# Fitting a minibinder to a Rhodococcus nuclear transport factor 2 family protein

The surface covered by the binder combined a helical stretch, several strands and the adjoining loops of the target, a nuclear transport factor 2 family protein from Rhodococcus. The 93-residue minibinder approached it mainly through its first helix and the following loop. Nothing described here was made or assayed; all structures and binding effects were computed.

Target sequence: MTDLDRSLLDELAIRKLTDAYSHAVMRGDGFAAAACYSESGILSAYKAPDIVGRDKIGTILDKTLTPLKFTILTCTNGVVEVAGDNAVASWSVSEWLAVEDGDTLTCNFGVYEDTLARFAEGWRFTLRRFQVFSRGLVPFSGRFSSQPDLEHDYTVPRFLDPA

Starting binder: SQLEKEVDKAIIEGQVLNLHILKTQPEPAEGPEDLGVKVTPEEKKKLRKYIKLTKKAMKKVSKAMKKSDDPDLKQAMDNLSKLLKHLEKMLAQ

The predicted pose of the binder on its target:
């Protein structure tokens, strides 16, 4: 396998990791989201203290996501650069939140800036920094439904197993 | 140790509250040209609840600081104090 072939497969794996993280967040599964980070990985959230370590990220995300009525997290326009066992990525982020039923949504628009590394268990975030360009309340006259019943398995996969 | 677990719990509770509030609540106006977000009576009720929770978290951190010199406790107190000021500014709008 050429270096170019490996780099393309690594980019795909990183894009799948980002998708898995976003789906874990959307279903309120903070520990599944944290599994996307390395053991000493860092979540640098907008204006909040940095959260250092996979276990702390899991505990904190579990407690912050569980009370949300619903979350939509969309990461698009990804730029991924792989260099051997290291990578950087950047994503446009739209995040839409409801804490309770009401006439508004909270919206966060910004960028994820990521650093990643390849570990024995696959690619993982070593740092995910959320930079928010705008946050606000959006009038919303629609009704909130329960989360959709998803038929796809969006748990954190072992898709980086080189076997 | 049990003391290390008590310290970690106080810090984590503060970080959870910080992230939840800063992620879900609007920001206060930042100057005369910033219109900010108008705060309804229902939103004021929610802000008062978060102020209570923030003060409760600060008390837990303060109690842990009597038992430990861990610099992460001082950092946690500083972060909760900033959060309290954020919430009080929102409530005043």
């Amino acid at each position: 396998m050429t270096d170019l072939d490996r780099s393309l497969l690594d980019e795909l794996a990183i894009r799948k990791l980002t998708d898995a993280y976003s789906h874990a967040v959307m279903r309120g599964d903070g520990f599944a989201a944290a599994a996307c980070y390395s053991e000493s990985g860092i979540l640098s959230a907008y204006k909040a203290p940095d959260i250092v370590g996979r276990d702390k990220i899991g505990t904190i995300l579990d407690k912050t996501l569980t009370p949300l009525k619903f979350t939509i997290l969309t990461c698009t326009n990804g730029v991924v650069e792989v260099a051997g066992d290291n990578a950087v990525a950047s994503w446009s982020v739209s995040e839409w939140l409801a804490v309770e039923d009401g006439d508004t949504l909270t919206c966060n628009f910004g960028v994820y800036e990521d650093t990643l590394a390849r570990f024995a268990e696959g690619w993982r975030f070593t740092l995910r920094r959320f930079q928010v360009f705008s946050r606000g309340l959006v009038p919303f006259s629609g009704r909130f439904s329960s989360q959709p019943d998803l038929e796809h398995d969006y748990t954190v996969p072992r898709f980086l197993d080189p076997a | 140790s049990q003391l290390e677990k008590e310290v970690d719990k106080a810090i984590i509770e503060g970080q959870v509250l910080n992230l939840h509030i800063l992620k879900t609540q609007p920001e206060p106006a930042e100057g005369p040209e910033d219109l900010g977000v108008k705060v309804t009576p229902e939103e004021k009720k929610k802000l008062r609840k978060y102020i209570k929770l923030t003060k409760k978290a600060m008390k837990k951190v303060s109690k842990a600081m009597k038992k430990s010199d861990d610099p992460d406790l001082k950092q946690a107190m500083d972060n909760l104090s900033k959060l309290l000021k954020h919430l009080e500014k929102m409530l005043a709008q």

Each variant was built on, and compared with, the best design so far, called the template. Mutations always refer to the binder.

## 1. A64L

Binder A64, in the second helix, had no steady contact with the target. With A64L, the binder's predicted hold was stronger, and this variant became the template. Leucine made no steady contact either, so the interface did not explain the gain.

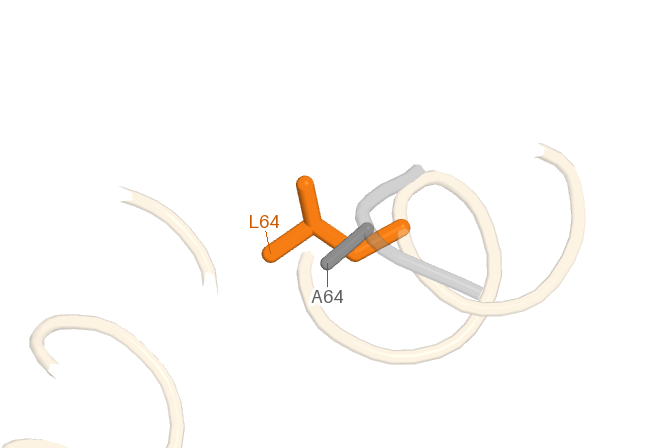
A64L, with the old side chain gray and the new one orange; target residues, blue in these close-ups, are too distant to appear. Dashes in these pictures mark polar contacts in a single prediction; the text goes by what most predictions agree on, which may be fewer bonds.

## 2. L22K, Q25R, E42D

In the first helix, L22 lay against target K47 and A48 and made a backbone hydrogen bond to R135. Loop residue Q25 grazed target T106 and R135, while E42, in the second helix, sat near the like-charged target E100. Checked in silico, the combination looked like a large downgrade. No reliable pose emerged. Adding positive charge near target K47 and R135 might have hurt, but the mutations could not be separated.

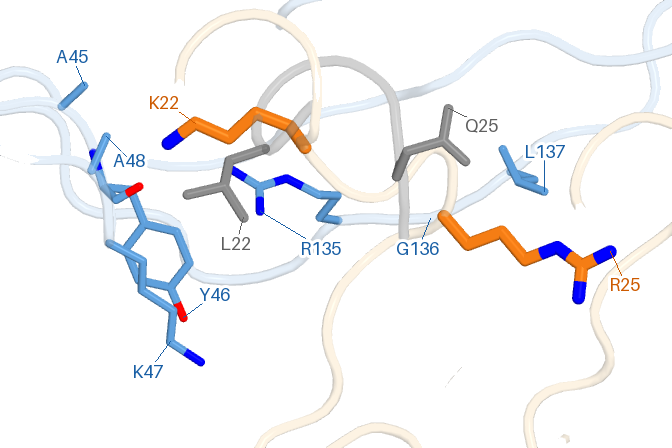
L22K and Q25R, laid onto the earlier pose, near target K47, A48 and R135.

## 3. T24E

T24, at the end of the first helix, rested on target V99, and its backbone hydrogen-bonded to T106. Versus the template, T24E was predicted to be a far weaker binder. It could not be placed with confidence, plausibly because a longer, charged side chain suited this nonpolar spot poorly.

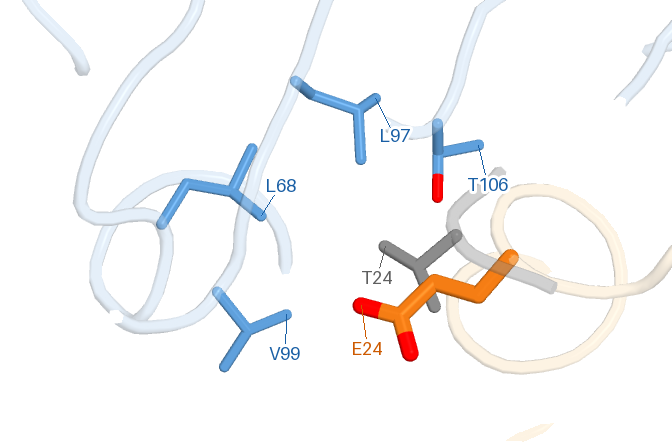
T24E beside target L68, L97, V99 and T106.

## 4. H20N, L22R, E27K

First-helix H20 brushed target T64, L68 and V99, and L22 lay on K47 and A48. Loop residue E27 hydrogen-bonded to target Y46 and formed salt bridges with K47 and R135. Modeling suggested that these mutations cost much of the affinity. The pose became uncertain. Reversing a charge between two basic residues was a reasonable suspect, though E27K was not isolated.

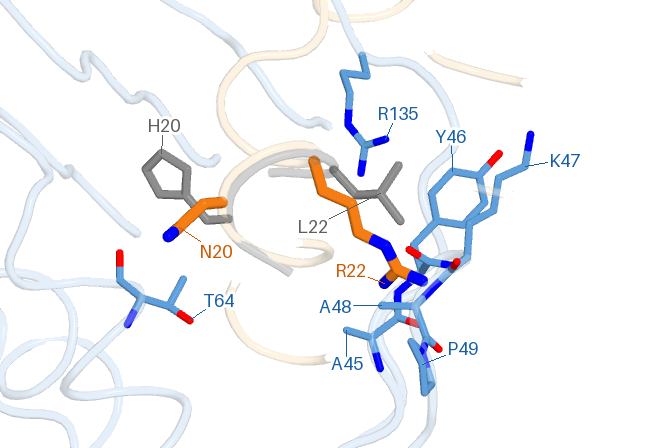
L22R and H20N, laid onto the earlier pose, near target K47, A48 and T64.

## 5. V16L, L22Y, T24V

Along the first helix, V16 touched target I60 and K63, L22 touched K47 and A48, and T24 touched V99. The predicted affinity fell far below the template's. With no trustworthy pose to inspect, the contacts could not show which mutation was responsible.

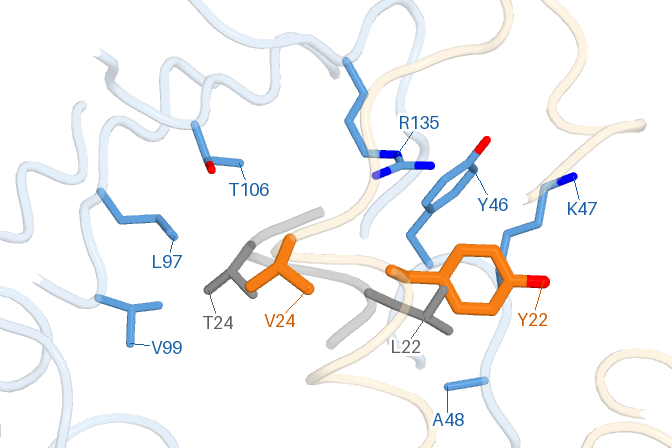
L22Y and T24V with target K47, A48, V99 and T106.

## 6. E30F

Loop residue E30 formed a salt bridge with target K47. The computed consequence of E30F was much worse binding. Phenylalanine settled against target S134 and R135, and binder I12 picked up T59, but these contacts apparently did not make up for the lost charge pair.

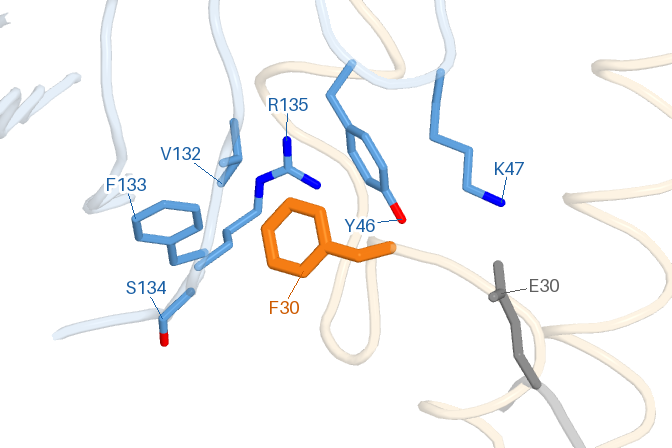
E30F, with the old binder laid onto the new pose, near target K47, S134 and R135.

## 7. P26V, E43D, Y50V

Loop residue P26 and second-helix E43 both leaned on target L137, while Y50, also in the second helix, skimmed target V99. In this variant, the modeled hold was far weaker. Valine 26 met target R135 and G136, and neither other new residue kept a steady contact. The pose shifted, parting binder L22 from target K47 and A48, and binder Q15 from the backbone of target D50. Losing the rigid proline may have contributed, as may shortening the other two side chains.

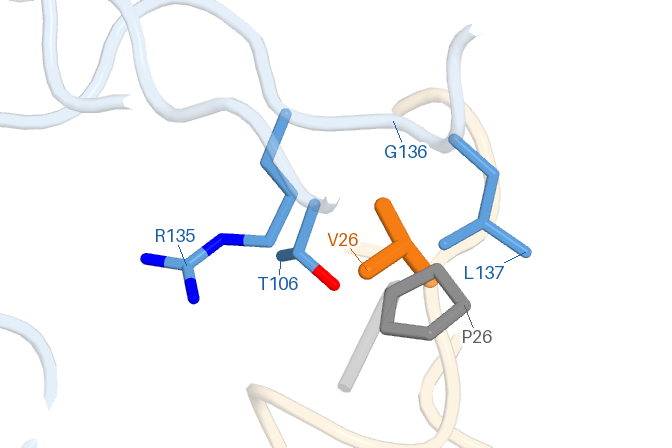
P26V against target R135, G136 and L137.

## 8. K23M

K23, in the first helix, formed a salt bridge with target E95, lay against L97 and hydrogen-bonded through its backbone to N108. In silico, K23M looked like an upgrade, and it was carried forward. Methionine kept the L97 and N108 contacts, reached target Y46 and added a backbone hydrogen bond to R135. Binder L19, H20 and P26 gained target Y46, V99 and G136, respectively, although contacts with target K47, P49 and D50 were lost. A flexible, nonpolar chain probably suited this site better than a charge that had to shed water.

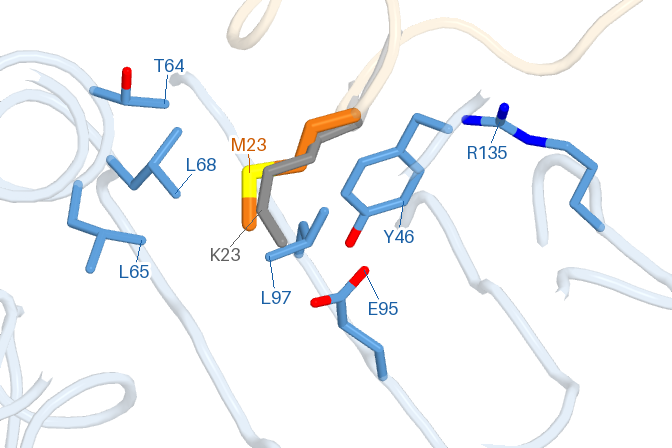
K23M among target Y46, E95, L97 and R135.

## 9. M23Y

M23 sat between target Y46 and L97, with backbone hydrogen bonds to N108 and R135. Against the template, M23Y was probably the weaker binder. Tyrosine hydrogen-bonded to target E95 and kept L97, but lost Y46 and both backbone bonds. Binder L19 also left Y46, suggesting that the rigid ring disturbed the helix's seating.

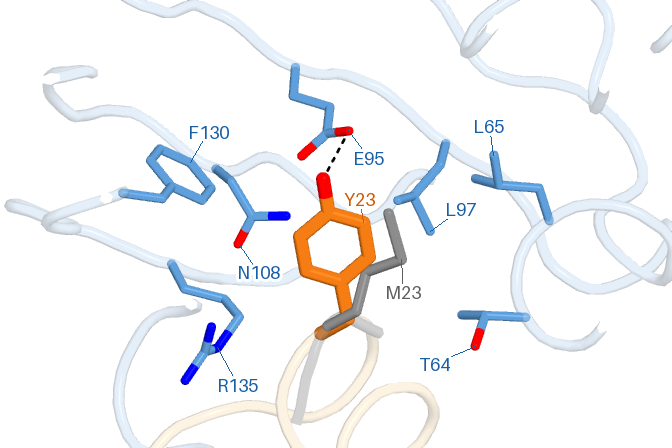
M23Y near target E95, L97 and N108.

## 10. I12N, E43V, K46R

First-helix I12 rested on target T59 and K63. In the second helix, E43 touched target L137 and K46 just reached target E100. Modeling suggested a large loss of affinity. Asparagine only grazed the target helix, the other new residues made no steady contact, and binder L19 and M23 lost target Y46. Removing a hydrophobic support at position 12 was one possible cause among the three.

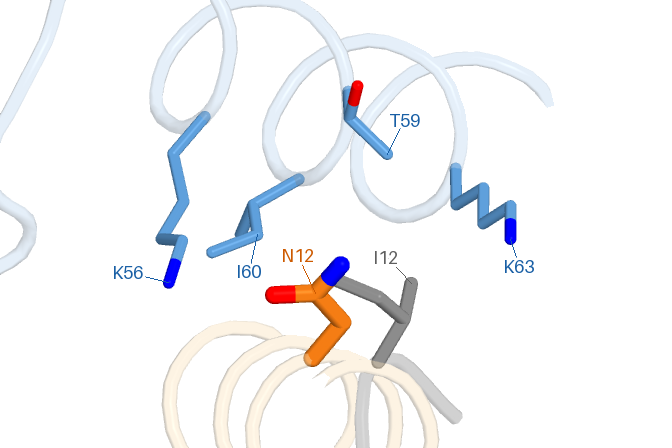
I12N facing target K56, T59, I60 and K63.

## 11. L22V

L22 now touched target A48 and kept its backbone bond to R135. The predicted affinity of L22V showed no real departure from the template, which was retained. Valine preserved that bond and met target K47. Binder E27 gained target Y46 as L19 and M23 lost it, so the changes may have canceled.

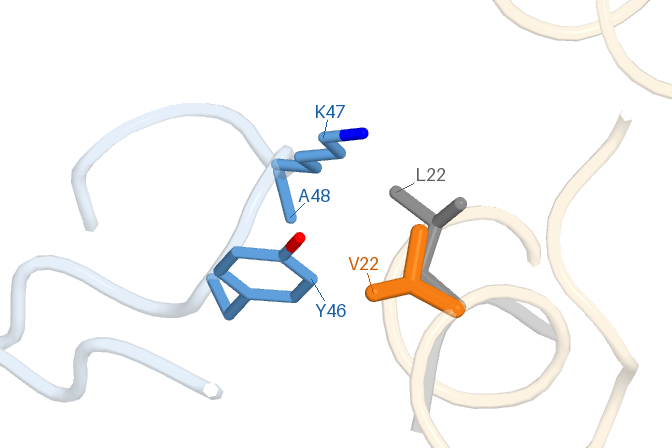
L22V beside target Y46, K47 and A48.

## 12. V16F, M23Q, Q25I

V16 lay on target I60 and K63, M23 on Y46 and L97, and Q25 lightly on R135. With all three mutated, computed binding worsened sharply. Phenylalanine moved to target K63 and T64, isoleucine still only skimmed R135, and glutamine made merely glancing contacts, without methionine's backbone bonds. Polarity at position 23 was a likely liability, although it was not tested alone here.

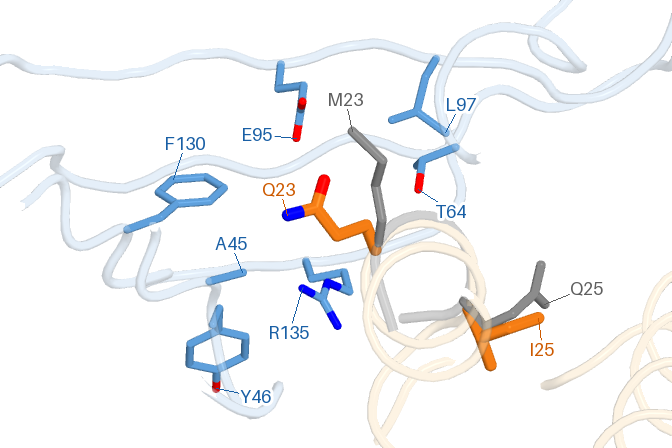
M23Q and Q25I near target Y46, L97 and R135.

## 13. L22R

L22 contacted target A48 through packing and R135 through its backbone. In the L22R variant, the predicted hold was essentially unchanged, and the template stayed. Arginine spread across target Y46, K47 and A48 and kept the backbone bond, while binder M23 lost its own bond to R135. Positive charge was thus tolerated here, at least with M23 present, which argued against blaming L22R alone for variant 4.

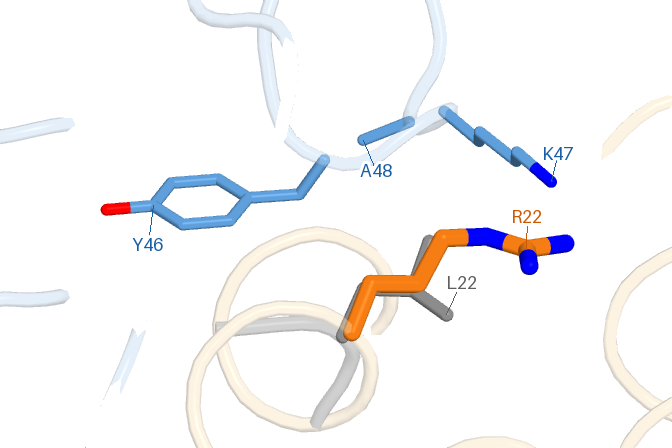
L22R alongside target Y46, K47 and A48.

## 14. T24V

T24 sat on target V99, its backbone bonded to T106. Checked computationally, T24V looked like a wash and was not kept. Valine preserved both interactions, though binder H20 lost V99. Given the T24E result, a compact, uncharged side chain seemed to matter more than the hydroxyl.

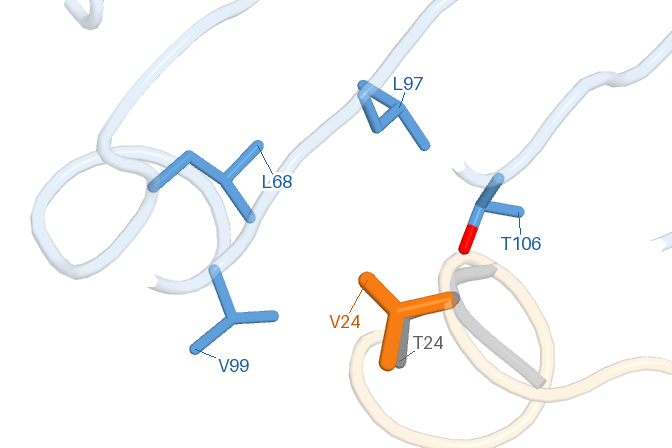
T24V beside target L97, V99 and T106.

## 15. V16Q, L22F, E27V

V16 touched target I60 and K63, L22 touched A48, and E27 formed a salt bridge with R135. This variant was probably as good a binder as the template, which remained in place. Glutamine kept valine's contacts and hydrogen-bonded to target T64, while phenylalanine covered Y46, K47 and A48. These gains may have offset the loss of both the salt bridge and position 22's backbone bond.

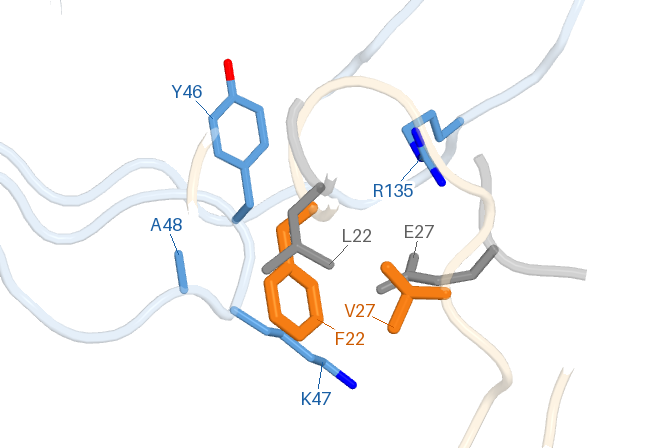
L22F and E27V near target Y46, K47, A48 and R135.

## 16. L19Y

L19, in the first helix, nestled against target Y46 and T64. Modeling suggested that the binder lost affinity upon L19Y. Tyrosine reached instead toward target L43, A45, A48 and I51, perhaps being too large for the space leucine had filled.

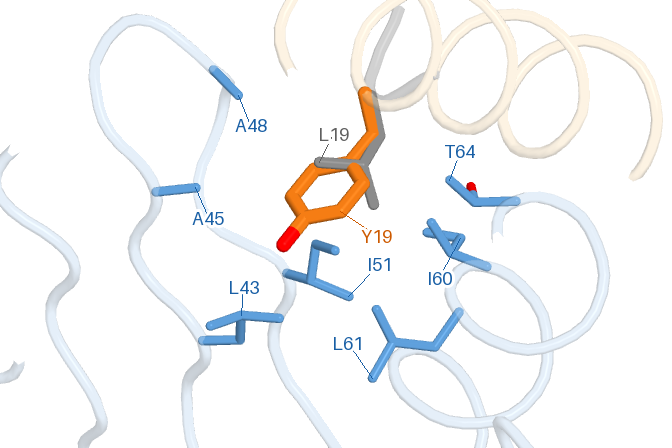
L19Y among target L43, A45, A48, I51 and T64.

## 17. Q15A, L22A, E43Q

First-helix Q15 rested on target I60, L22 on target A48, and E43 on target L137. Predicted affinity improved over the template, and all three mutations were kept. Alanine 15 still touched I60, alanine 22 met target Y46 and retained the R135 backbone bond, and glutamine only brushed L137. Binder N18 regained target P49. Smaller side chains may have let the helix settle more comfortably, but no single mutation could be credited.

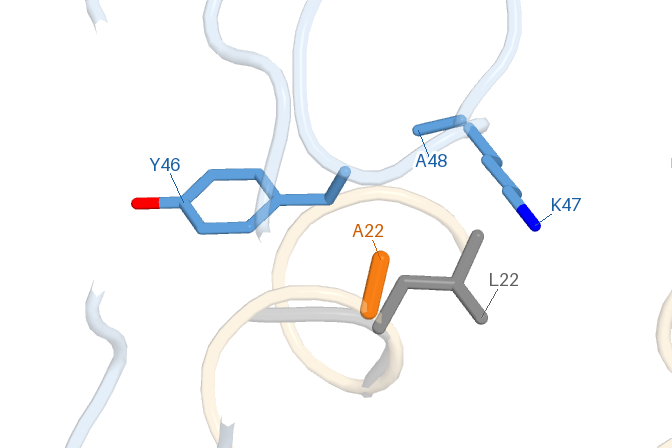
L22A next to target Y46, K47 and A48.

## What the target wanted

The best design was variant 17, carrying Q15A, L22A, K23M, E43Q and A64L. It was predicted to bind far better than the starting design, with a confidently modeled interface.

Final binder: SQLEKEVDKAIIEGAVLNLHIAMTQPEPAEGPEDLGVKVTPEQKKKLRKYIKLTKKAMKKVSKLMKKSDDPDLKQAMDNLSKLLKHLEKMLAQ

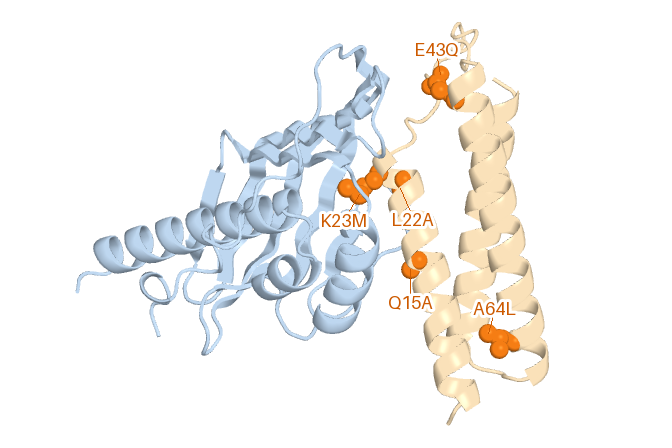
The final complex, with the target pale blue, the binder pale orange and side chains that differ from the start as orange spheres.

The predictions favored a largely nonpolar face on the binder's first helix. I12, A15 and V16 covered the target helix around I60, while N18 met target P49 and H20 met V99. The clearest preferences were leucine at 19, against target Y46 and T64; methionine at 23, between Y46 and L97; and a compact, uncharged residue at 24, against V99.

Backbone hydrogen bonds from binder residues 22 to 24 tied the helix end to target T106, N108 and R135. Beyond it, P26 lay across target R135 to L137, and binder K46 paired with target E100. Position 22 accepted small, aromatic and basic side chains once M23 was present.

The predictions disfavored tyrosine at 19 or 23, lysine at 23 relative to methionine, glutamate at 24, and phenylalanine in place of E30. Polar replacements for I12 or M23, loss of P26 and charge reversal at E27 also warranted caution, though each was seen only alongside other mutations.